User: The target is the DUF4286 family protein from Riemerella anatipestifer, possibly shown as just one domain.
Target sequence: MSILSLTFHCEQGSISEWKTYFKDGIINYHKETLNLKHYIASEVETDRLQEGTNFNLLLIFETIEDRTIFIKNELPNITTEVEKIFSDRVLIFATLLNPTAYNI
Starting binder, a 78-residue minibinder: HLDKKLIKQIKDTLKKIDDYKKEYEKQGQLKKAKFSKRQADLLKERLKKVETQDELVDLAGSVFYVHDFLHATMDNVN

The predicted pose of the binder on its target:
């Protein structure tokens, strides 16, 4: 099991538009292009960034190889689509996570 | 009375945040560099206005959070 954590930082003026896109766009993208074990999409409840709001998408893969393939082949497509719609009003940050314990 | 040790930790951490901004500039990621600079600038302005120990502790939490966010996200997909 391996995880890619995507954090989407939204400027304050884009939060409402992003919420709609995050729900509809991310779900639709998952259905059409991804072989994921699981995903979890979340709004960050308490972040301490000085402005804007963060949204998180945990992408859970069977293997590190599946995550590596996703980062190479699919993540650029997601990034390009987000940039087309939001320009620089939404930034994408990524963290690679290797689970040390899980029950799923 | 503001905790001078905590003020030093805040200032040292703000310097590290400025280093992440410079790294994004070096990578040509100008939008993330702008984000990092904006976060640092706002935190520095809060530091100038801190009057109480409670405010200082709250500011420290924000400074450490921003640093840890940038640290956790630097170079993960480059």
């Amino acid at each position: 099991m391996s995880i890619l954590s995507l954090t989407f930082h939204c400027e304050q003026g884009s939060i409402s538009e992003w919420k709609t896109y995050f729900k509809d766009g991310i779900i639709n993208y998952h259905k059409e292009t991804l072989n994921l074990k699981h995903y979890i999409a979340s709004e960050v409840e308490t972040d301490r960034l000085q402005e804007g709001t963060n949204f998180n998408l945990l992408l859970i893969f069977e293997t590190i190889e599946d995550r590596t393939i996703f980062i190479k082949n699919e993540l650029p497509n997601i990034t390009t689509e987000v940039e087309k719609i939001f320009s620089d009003r939404v930034l994408i940050f990524a963290t690679l996570l290797n689970p040390t314990a899980y029950n799923i | 009375h503001l905790d001078k040790k905590l003020i030093k930790q805040i200032k040292d951490t703000l310097k590290k945040i400025d280093d992440y901004k410079k790294e994004y500039e070096k990578q040509g990621q100008l939008k993330k560099a702008k984000f990092s600079k904006r976060q640092a600038d706002l935190l520095k302005e809060r530091l100038k206005k801190v009057e109480t120990q409670d405010e200082l502790v709250d500011l420290a939490g924000s400074v450490f959070y921003v640093h840890d966010f940038l640290h956790a996200t630097m170079d993960n997909v480059n």
Where do the two meet?

Advisor: Helices 2 and 3 of the binder, plus its C-terminal tail, cover a mixed surface on the target. One part is greasy: the strand from Leu91 to Leu96, with Phe93 prominent, and nearby Thr7 and His9. The other is a polar loop running from Asp47 through Arg48, Leu49 and Gln50 to Glu51. Everything here, structures and binding effects alike, is computed; none of it is measured.

User: Start with aspartate 58 to glutamate, in helix 3 of the binder. Asp58 forms a salt bridge with the target's Arg48, and its backbone hydrogen-bonds to the same residue. Would the mutation hurt how this binder sticks to the target?

Advisor: No, likely no real effect is the prediction, so the starting design stays the best design so far. Glu58 keeps both the salt bridge and the backbone hydrogen bond to the target's Arg48. Presumably the negative charge is what matters here, and both side chains carry it.

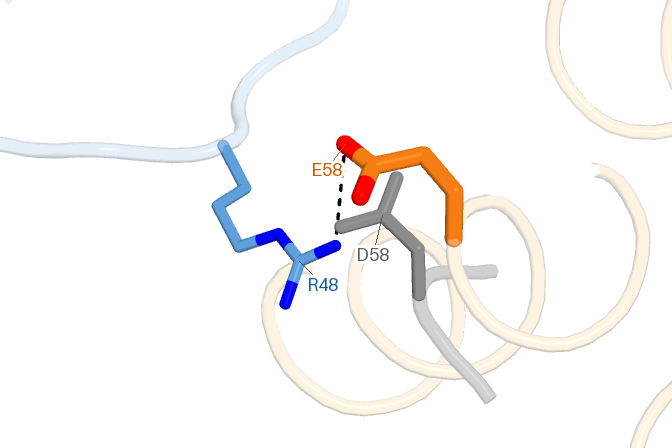
Aspartate 58 to glutamate, with the old side chain in gray, the new one in orange and the target's Arg48 in blue. Throughout, dashed lines are the polar contacts of just the one model drawn; the text goes by what most predictions agree on, which may be fewer bonds.

User: Next, three mutations together in helix 2: lysine 31 to histidine, lysine 32 to valine and glutamine 39 to arginine. Lys31 rests on the target's Asp88. Lys32 touches Phe93 and its side chain hydrogen-bonds to the backbone of Ile92. Gln39 lies on Leu49 and Gln50, with a side-chain hydrogen bond to Gln50's backbone. Would the binder bind better or worse after these?

Advisor: Far worse, according to the prediction, and the candidate is dropped. The model finds no reliable placement for it, so there are no new contacts to read. Valine cannot make Lys32's hydrogen bond, which may contribute, but the three changes can't be separated.

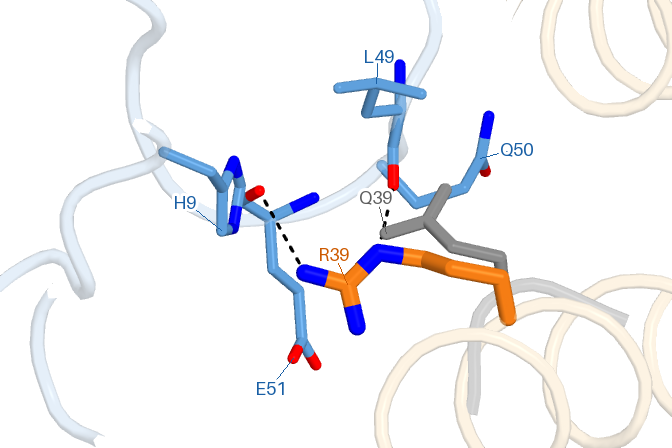
Glutamine 39 to arginine, near the target's His9, Leu49, Gln50 and Glu51.

User: Now phenylalanine 35 to leucine and arginine 46 to proline in helix 2, with asparagine 76 to aspartate in the tail. Phe35 nestles among the target's His9, Leu49, Leu91 and Phe93; Arg46 hydrogen-bonds to Gln50; Asn76 touches Thr95. I'd welcome your opinion on whether this pushes the affinity of the binder up or down.

Advisor: Down, and by a large margin, in the predictions. The best design so far is unchanged. Again the complex has no dependable pose. Proline is a poor fit inside a helix and can't replace arginine's hydrogen bond, so Pro46 is a plausible culprit, though not an isolated one.

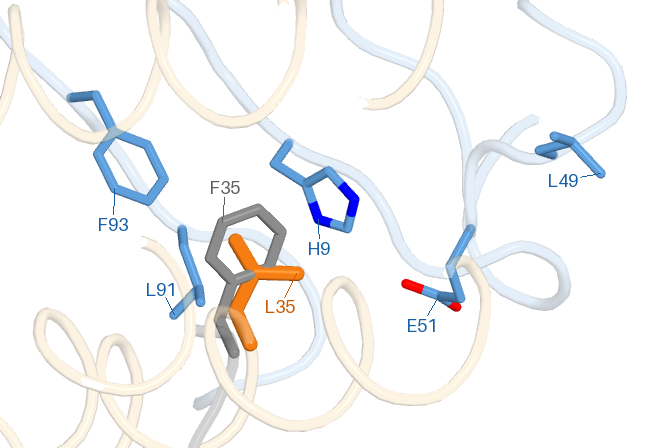
Phenylalanine 35 to leucine, near the target's His9, Leu49, Glu51, Leu91 and Phe93.

User: Take tyrosine 24 to valine in helix 1, leucine 43 to tyrosine in helix 2 and threonine 73 to tryptophan in helix 3. Tyr24 only grazes the target's Phe93, Leu43 sits on Gln50, and Thr73 sits against Phe93. Tell me plainly whether this set helps or harms the binder's binding.

Advisor: Harms, severely, by the model's reckoning, so the candidate isn't kept. With no trustworthy pose, the contacts can't say why. Tryptophan is far bulkier than threonine and may crowd the site near Phe93, but that is a guess about one mutation of three.

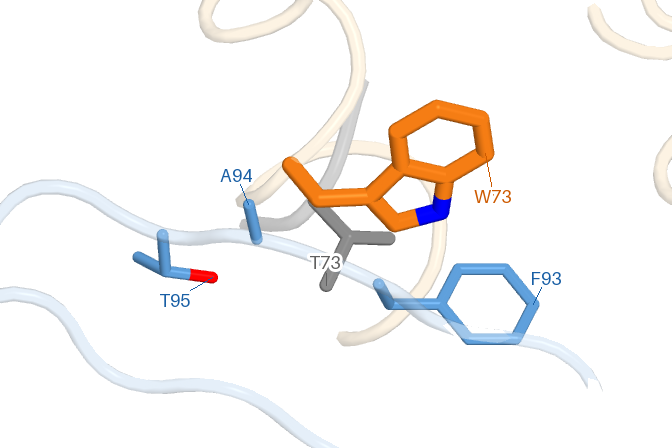
Threonine 73 to tryptophan, near the target's Phe93, Ala94 and Thr95.

User: What about leucine 43 to tyrosine again, now with phenylalanine 69 to leucine and alanine 72 to tyrosine, both in helix 3? Phe69 touches the target's Thr7 and Phe93, while Ala72's backbone hydrogen-bonds to Thr95. Does this weaken or strengthen binding to the target?

Advisor: Neither; predicted binding holds steady, and the starting design remains the reference. Leu69 keeps Thr7 and Phe93, and Tyr72 keeps the backbone hydrogen bond. Tyr43 has only light contact with the target. Gln39 loses its hydrogen bond to Gln50's backbone, while Tyr65 gains one to Asn54. Gains and losses may roughly cancel.

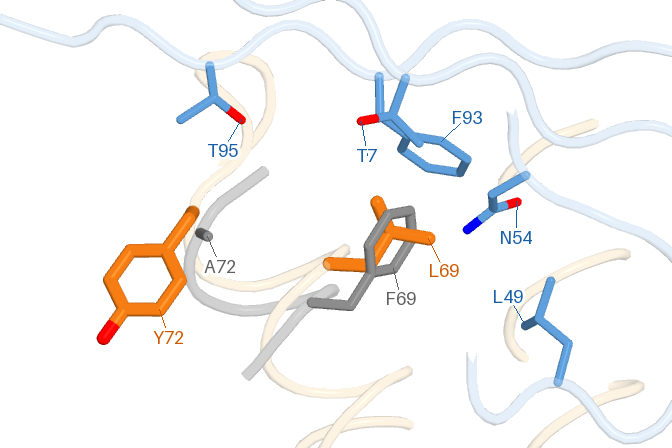
Phenylalanine 69 to leucine and alanine 72 to tyrosine, near the target's Thr7, Leu49, Asn54, Phe93 and Thr95.

User: Back to helix 2, with phenylalanine 35 to threonine alone. Phe35 touches the target's His9, Leu49, Leu91 and Phe93. Would that hurt how the binder sticks?

Advisor: No, there's likely no real effect, by the prediction, and the best design so far doesn't change. Thr35 touches only His9, but neighbors appear to fill in: Tyr24 now reaches Phe93, Lys31 reaches Leu91, and Gln39 hydrogen-bonds to Glu51's backbone. Those new contacts may offset the lost greasy surface.

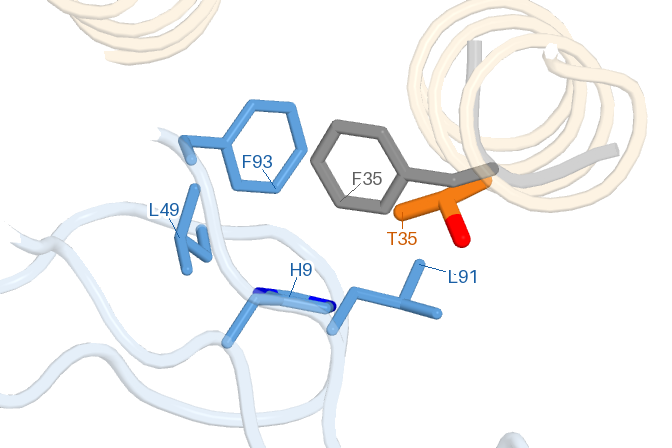
Phenylalanine 35 to threonine, near the target's His9, Leu49, Leu91 and Phe93.

User: Three in helix 3, then: serine 62 to leucine, tyrosine 65 to glutamine and threonine 73 to valine. Ser62 hydrogen-bonds to the target's Arg48, Tyr65 lies across Asp47, Arg48 and Leu49, and Thr73 touches Phe93. Would the binder bind better or worse?

Advisor: Much worse, apparently, if the prediction holds, and the candidate goes no further. No firm pose emerges. Leucine can't make Ser62's hydrogen bond and glutamine lacks Tyr65's aromatic ring, so the hold on the Arg48 loop may suffer. Which mutation matters most is unknown.

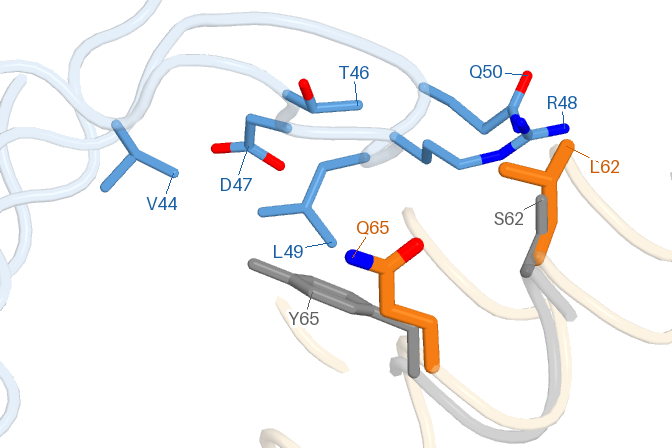
Serine 62 to leucine and tyrosine 65 to glutamine, near the target's Val44, Thr46, Asp47, Arg48, Leu49 and Gln50.

User: Phenylalanine 35 once more, this time to arginine and on its own. The old side chain still sits among the target's His9, Leu49, Leu91 and Phe93. I'd welcome your opinion: affinity up or down?

Advisor: Down, steeply, in the prediction, so Phe35 stays. The model can't place this candidate with confidence. Since the mutation is alone, the drop belongs to it. A long, charged side chain probably suits these largely greasy neighbors badly, whereas the small, uncharged threonine is tolerated.

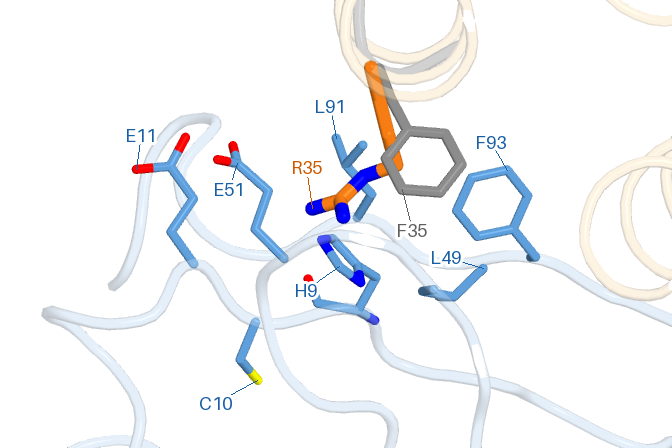
Phenylalanine 35 to arginine, laid onto the earlier design's pose, near the target's His9, Cys10, Glu11, Leu49, Glu51, Leu91 and Phe93.

User: Glutamine 39 to glutamate, a single mutation in helix 2. Gln39 touches the target's Leu49 and Gln50, and its side chain hydrogen-bonds to Gln50's backbone. Tell me plainly whether it helps or harms binding.

Advisor: Helps, the prediction says, and this candidate becomes the best design so far. Glu39 keeps the old contacts and adds a hydrogen bond to Glu51's backbone. Next door, the binder's Arg38 gains a salt bridge with the target's Glu11, while Leu42 loses touch with Glu51. The extra polar contacts are the likely reason.

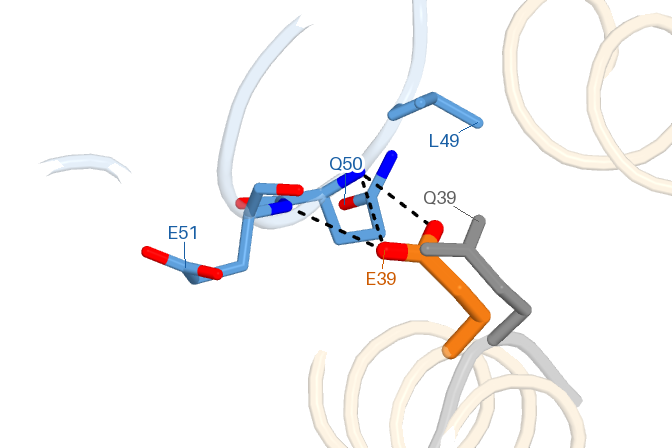
Glutamine 39 to glutamate, near the target's Leu49, Gln50 and Glu51.

User: With Glu39 in place, consider aspartate 58 to serine, valine 66 to aspartate and phenylalanine 69 to histidine, all in helix 3. Asp58 bridges to the target's Arg48, Val66 lightly brushes Arg48 and Leu49, and Phe69 touches Thr7 and Phe93. Does this weaken or strengthen binding?

Advisor: Weakens it greatly, by prediction, and the Glu39 design stands. There is no credible pose to inspect. Serine gives up the charge that pairs with Arg48, and Asp66 puts a charge beside Leu49; either could hurt, but the set doesn't tell them apart.

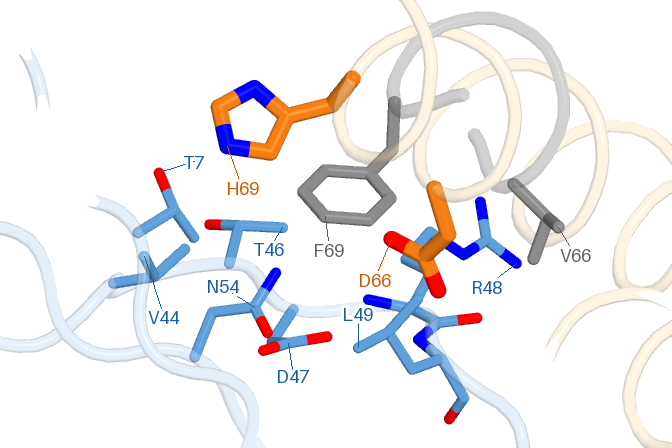
Valine 66 to aspartate and phenylalanine 69 to histidine, laid onto the earlier design's pose, near the target's Thr7, Val44, Thr46, Asp47, Arg48, Leu49 and Asn54.

User: Now lysine 31 to proline and leucine 43 to methionine in helix 2, with glycine 61 to lysine in helix 3. Lys31 rests on the target's Asp88, Leu43 on Gln50, and Gly61 hardly meets Arg48. Would these hurt how the binder sticks?

Advisor: No, they should help as a set, according to the predictions, and all three are carried forward alongside Glu39. Pro31 and Met43 keep their predecessors' contacts. Lys61 lies against Arg48 despite the like charges, which is no obvious benefit. Phe35 regains Leu49 and Val77 regains Ile71, but Lys34 loses a salt bridge with Asp88. The contacts don't clearly explain the gain, or say which mutation earns it.

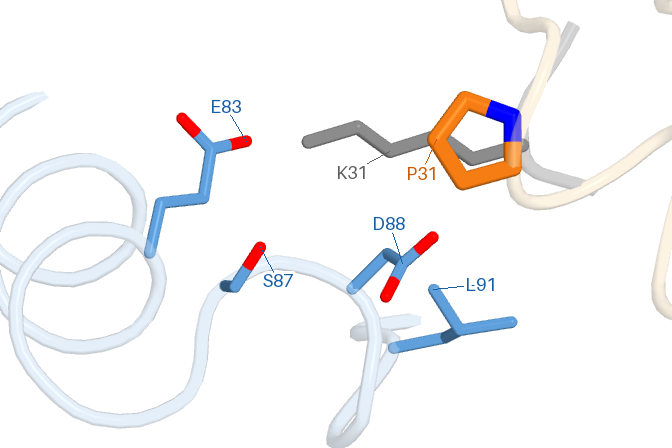
Lysine 31 to proline, near the target's Glu83, Ser87, Asp88 and Leu91.

User: On that design, try lysine 32 to arginine, glutamate 39 to asparagine and phenylalanine 69 to leucine. Lys32 touches the target's Phe93 and hydrogen-bonds to Ile92's backbone; Glu39 holds the backbones of Gln50 and Glu51 and touches Leu49; Phe69 meets Thr7 and Phe93. Better or worse?

Advisor: Far worse is the prediction, so none of the three is kept. Arg32 and Leu69 retain their predecessors' contacts, but Asn39 just skims Gln50 and loses both hydrogen bonds. Asp58's salt bridge with Arg48 and Ala72's backbone hydrogen bond to Thr95 vanish too. The shorter, uncharged Asn39 is a reasonable suspect, not a proven one.

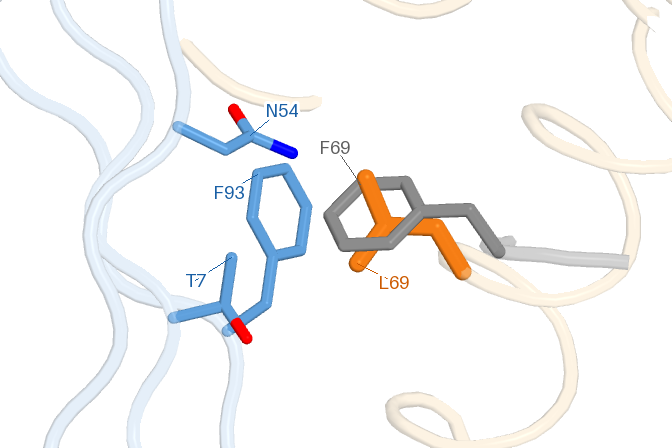
Phenylalanine 69 to leucine, near the target's Thr7, Asn54 and Phe93.

User: How about lysine 32 to tryptophan, methionine 43 to tyrosine and threonine 73 to phenylalanine? Lys32 and Thr73 both touch the target's Phe93, Lys32 also bonds to Ile92's backbone, and Met43 sits on Gln50. I'd welcome your opinion on whether affinity goes up or down.

Advisor: Down, by a lot, the model predicts, and the best design so far holds its place. No pose is reliable enough to interpret. Three larger aromatic side chains arrive at once, so crowding is possible, but the cause can't be pinned to one.

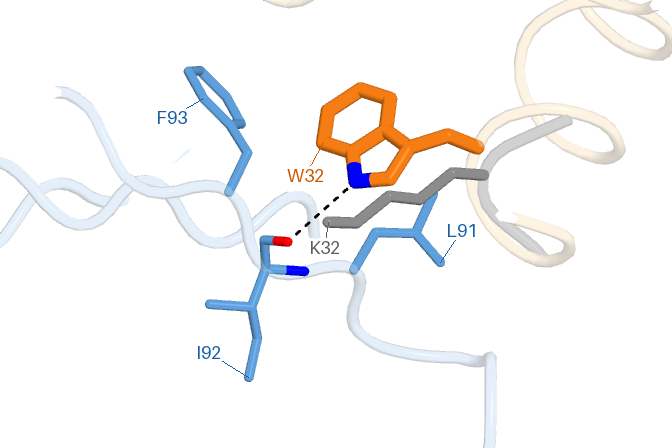
Lysine 32 to tryptophan, near the target's Leu91, Ile92 and Phe93.

User: Valine 66 to lysine, alone in helix 3. Val66 makes only slight contact with the target's Arg48 and Leu49. Tell me plainly: does it help or harm?

Advisor: Harms, and badly, in the prediction; Val66 stays. The model gives no sure placement, yet the mutation is alone, so the loss is its own. A charged side chain probably sits poorly beside Leu49, and lysine also repeats Arg48's positive charge.

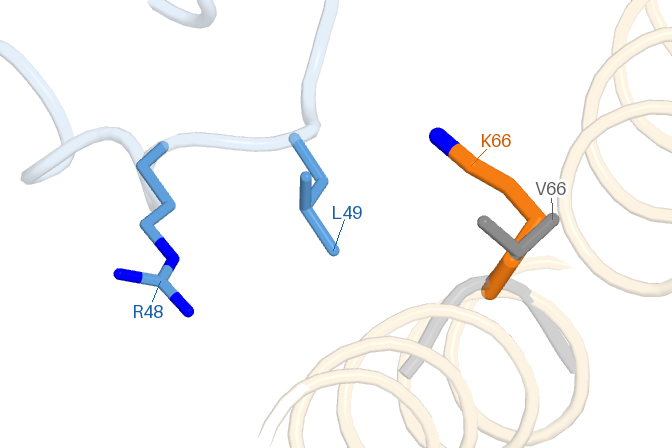
Valine 66 to lysine, near the target's Arg48 and Leu49.

User: Then lysine 32 to arginine and phenylalanine 35 to valine in helix 2, plus asparagine 76 to methionine in the tail. Lys32 and Phe35 keep the contacts already described, and Asn76 now touches the target's Ala94 and Thr95 and hydrogen-bonds to Ala94's backbone. Does this weaken or strengthen binding?

Advisor: Weakens it, the predictions suggest, and the candidate is set aside. Arg32 reproduces lysine's contacts. Val35 reaches only His9, and Met76 has no lasting contact with the target. Lost greasy surface at 35 and a lost hydrogen bond at 76 may both count.

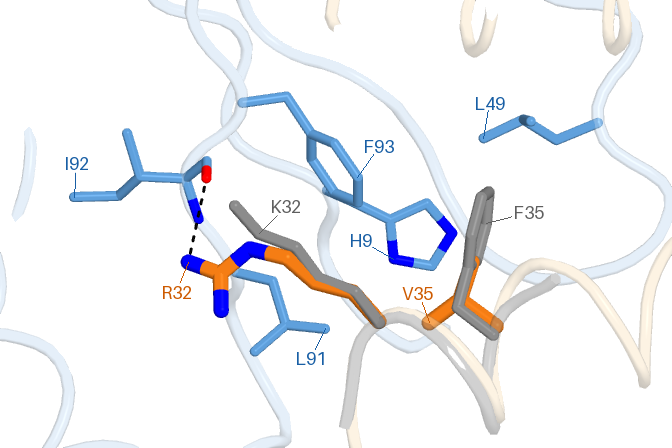
Lysine 32 to arginine and phenylalanine 35 to valine, near the target's His9, Leu49, Leu91, Ile92 and Phe93.

User: Lysine 32 to glutamate, by itself. Lys32 touches the target's Phe93, and its side chain hydrogen-bonds to Ile92's backbone. Would that hurt how the binder sticks?

Advisor: Yes, it's predicted to hurt a great deal, so Lys32 remains. Glu32 still touches Phe93 but loses the hydrogen bond to Ile92. Ala72's backbone bond to Thr95 goes as well, and a regained Lys34 salt bridge with Asp88 doesn't rescue the candidate. The reversed charge and missing hydrogen bond are the likely reason.

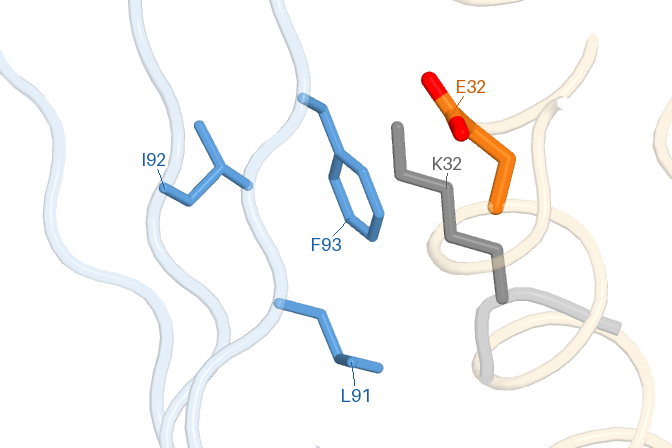
Lysine 32 to glutamate, near the target's Leu91, Ile92 and Phe93.

User: Lysine 32 to tryptophan returns, with alanine 72 to tyrosine in helix 3 and valine 77 to isoleucine in the tail. Ala72's backbone bonds to the target's Thr95, and Val77 touches Ile71 and Ala94. Would the binder bind better or worse?

Advisor: Far worse, apparently, by prediction, and nothing is carried forward. Trp32 covers Leu91 and Phe93 without the hydrogen bond to Ile92. Tyr72 touches Phe93 and Thr95, but Ile77 has no stable contact. Phe35 also loses Phe93, and Phe69 loses Thr7. Added aromatic surface seemingly doesn't repay those losses.

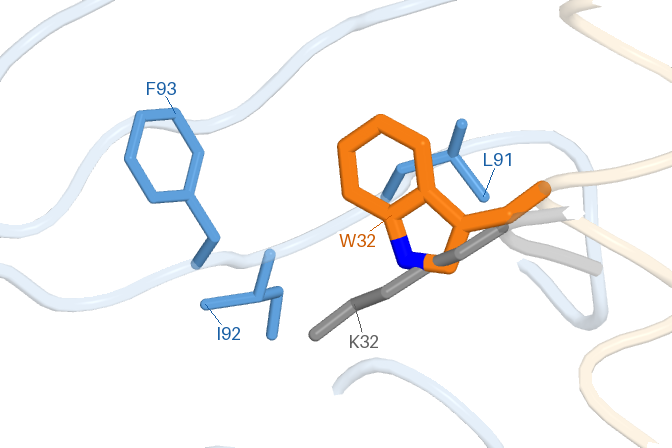
Lysine 32 to tryptophan, near the target's Leu91, Ile92 and Phe93.

User: Alanine 72 to proline alone, where the backbone bonds to the target's Thr95. I'd welcome your opinion: up or down for affinity?

Advisor: Down, sharply, in the model's estimate, and Ala72 stays. Pro72 touches Thr95 but loses the backbone hydrogen bond, and Asn76 loses Ala94. Proline generally fits poorly within a helix, which probably explains the damage.

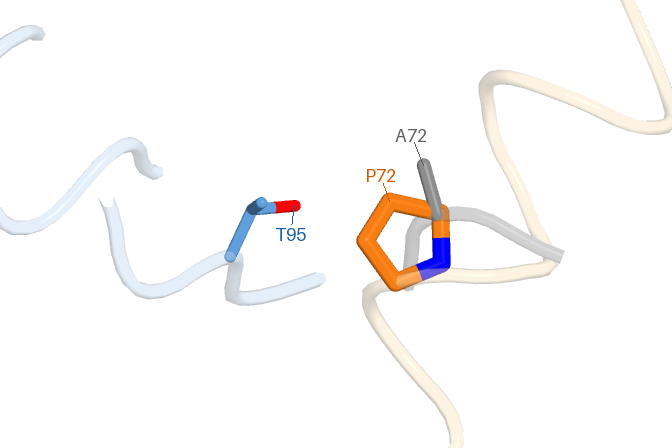
Alanine 72 to proline, near the target's Thr95.

User: And lysine 32 to phenylalanine, with asparagine 76 to leucine and valine 77 to phenylalanine? Lys32 and Asn76 each hydrogen-bond to the target's backbone, at Ile92 and Ala94, and Val77 touches Ile71 and Ala94. Tell me plainly whether this helps or harms.

Advisor: Harms, the prediction says, so the best design so far is again unchanged. Phe32 spreads over Leu91, Ile92 and Phe93, and Leu76 touches Ala94, but both hydrogen bonds are gone and Phe77 finds no steady contact. Greasy surface seems a poor exchange for those polar links, though the three mutations aren't separated.

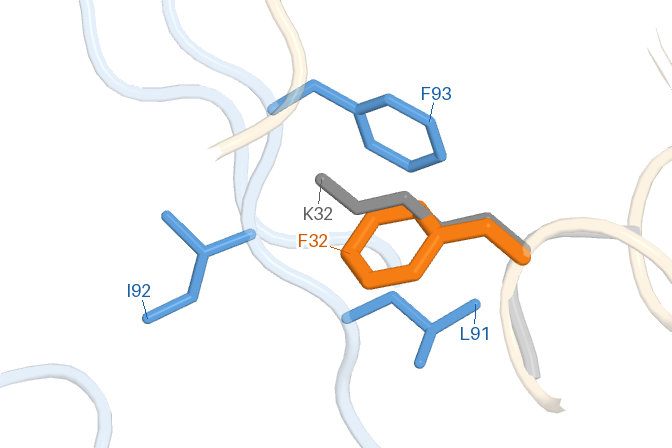
Lysine 32 to phenylalanine, near the target's Leu91, Ile92 and Phe93.

User: Which design finishes on top, and what does this target want from a binder?

Advisor: The overall best carries Pro31, Glu39, Met43 and Lys61, and it is predicted to bind far better than the start.
Final binder: HLDKKLIKQIKDTLKKIDDYKKEYEKQGQLPKAKFSKREADLMKERLKKVETQDELVDLAKSVFYVHDFLHATMDNVN

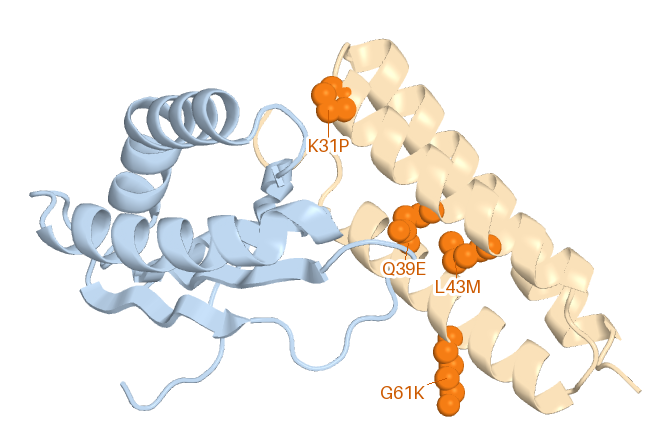
The whole final complex, with the target in pale blue, the binder in pale orange and the side chains that differ from the start as orange spheres.

User: And the lessons, position by position?

Advisor: The predictions favor polar side chains that reach the target's backbone, set around a greasy center. At 39, glutamate is the clearest gain, holding the backbones of Gln50 and Glu51. At 32, lysine serves best: it touches Phe93 and bonds to Ile92's backbone. Glutamate fails there alone, and the aromatic replacements fail in company. Arginine keeps the contacts, but appears only in losing sets.

Around Arg48, the predictions favor a negative charge at 58, where aspartate and glutamate do equally well, and an uncharged side chain at 66. Tyr65 covers the same loop, though its one replacement is tested only in a group. Arg38 adds salt bridges to Glu11 and Glu51.

Near Phe93, position 35 suits phenylalanine. Threonine is tolerated in the starting design, but arginine is not. Phe69 also belongs to this patch; leucine there keeps the contacts, with mixed results in groups. At 72, the backbone bond to Thr95 matters more clearly than side-chain size, and proline should be avoided. In the tail, Asn76 and Val77 look worth keeping, though their replacements are never tested alone.

Pro31, Met43 and Lys61 are favored only as a trio; their separate worth is unknown. Above all, the predictions advise against putting charge into the greasy spots, or trading a hydrogen bond for bulk.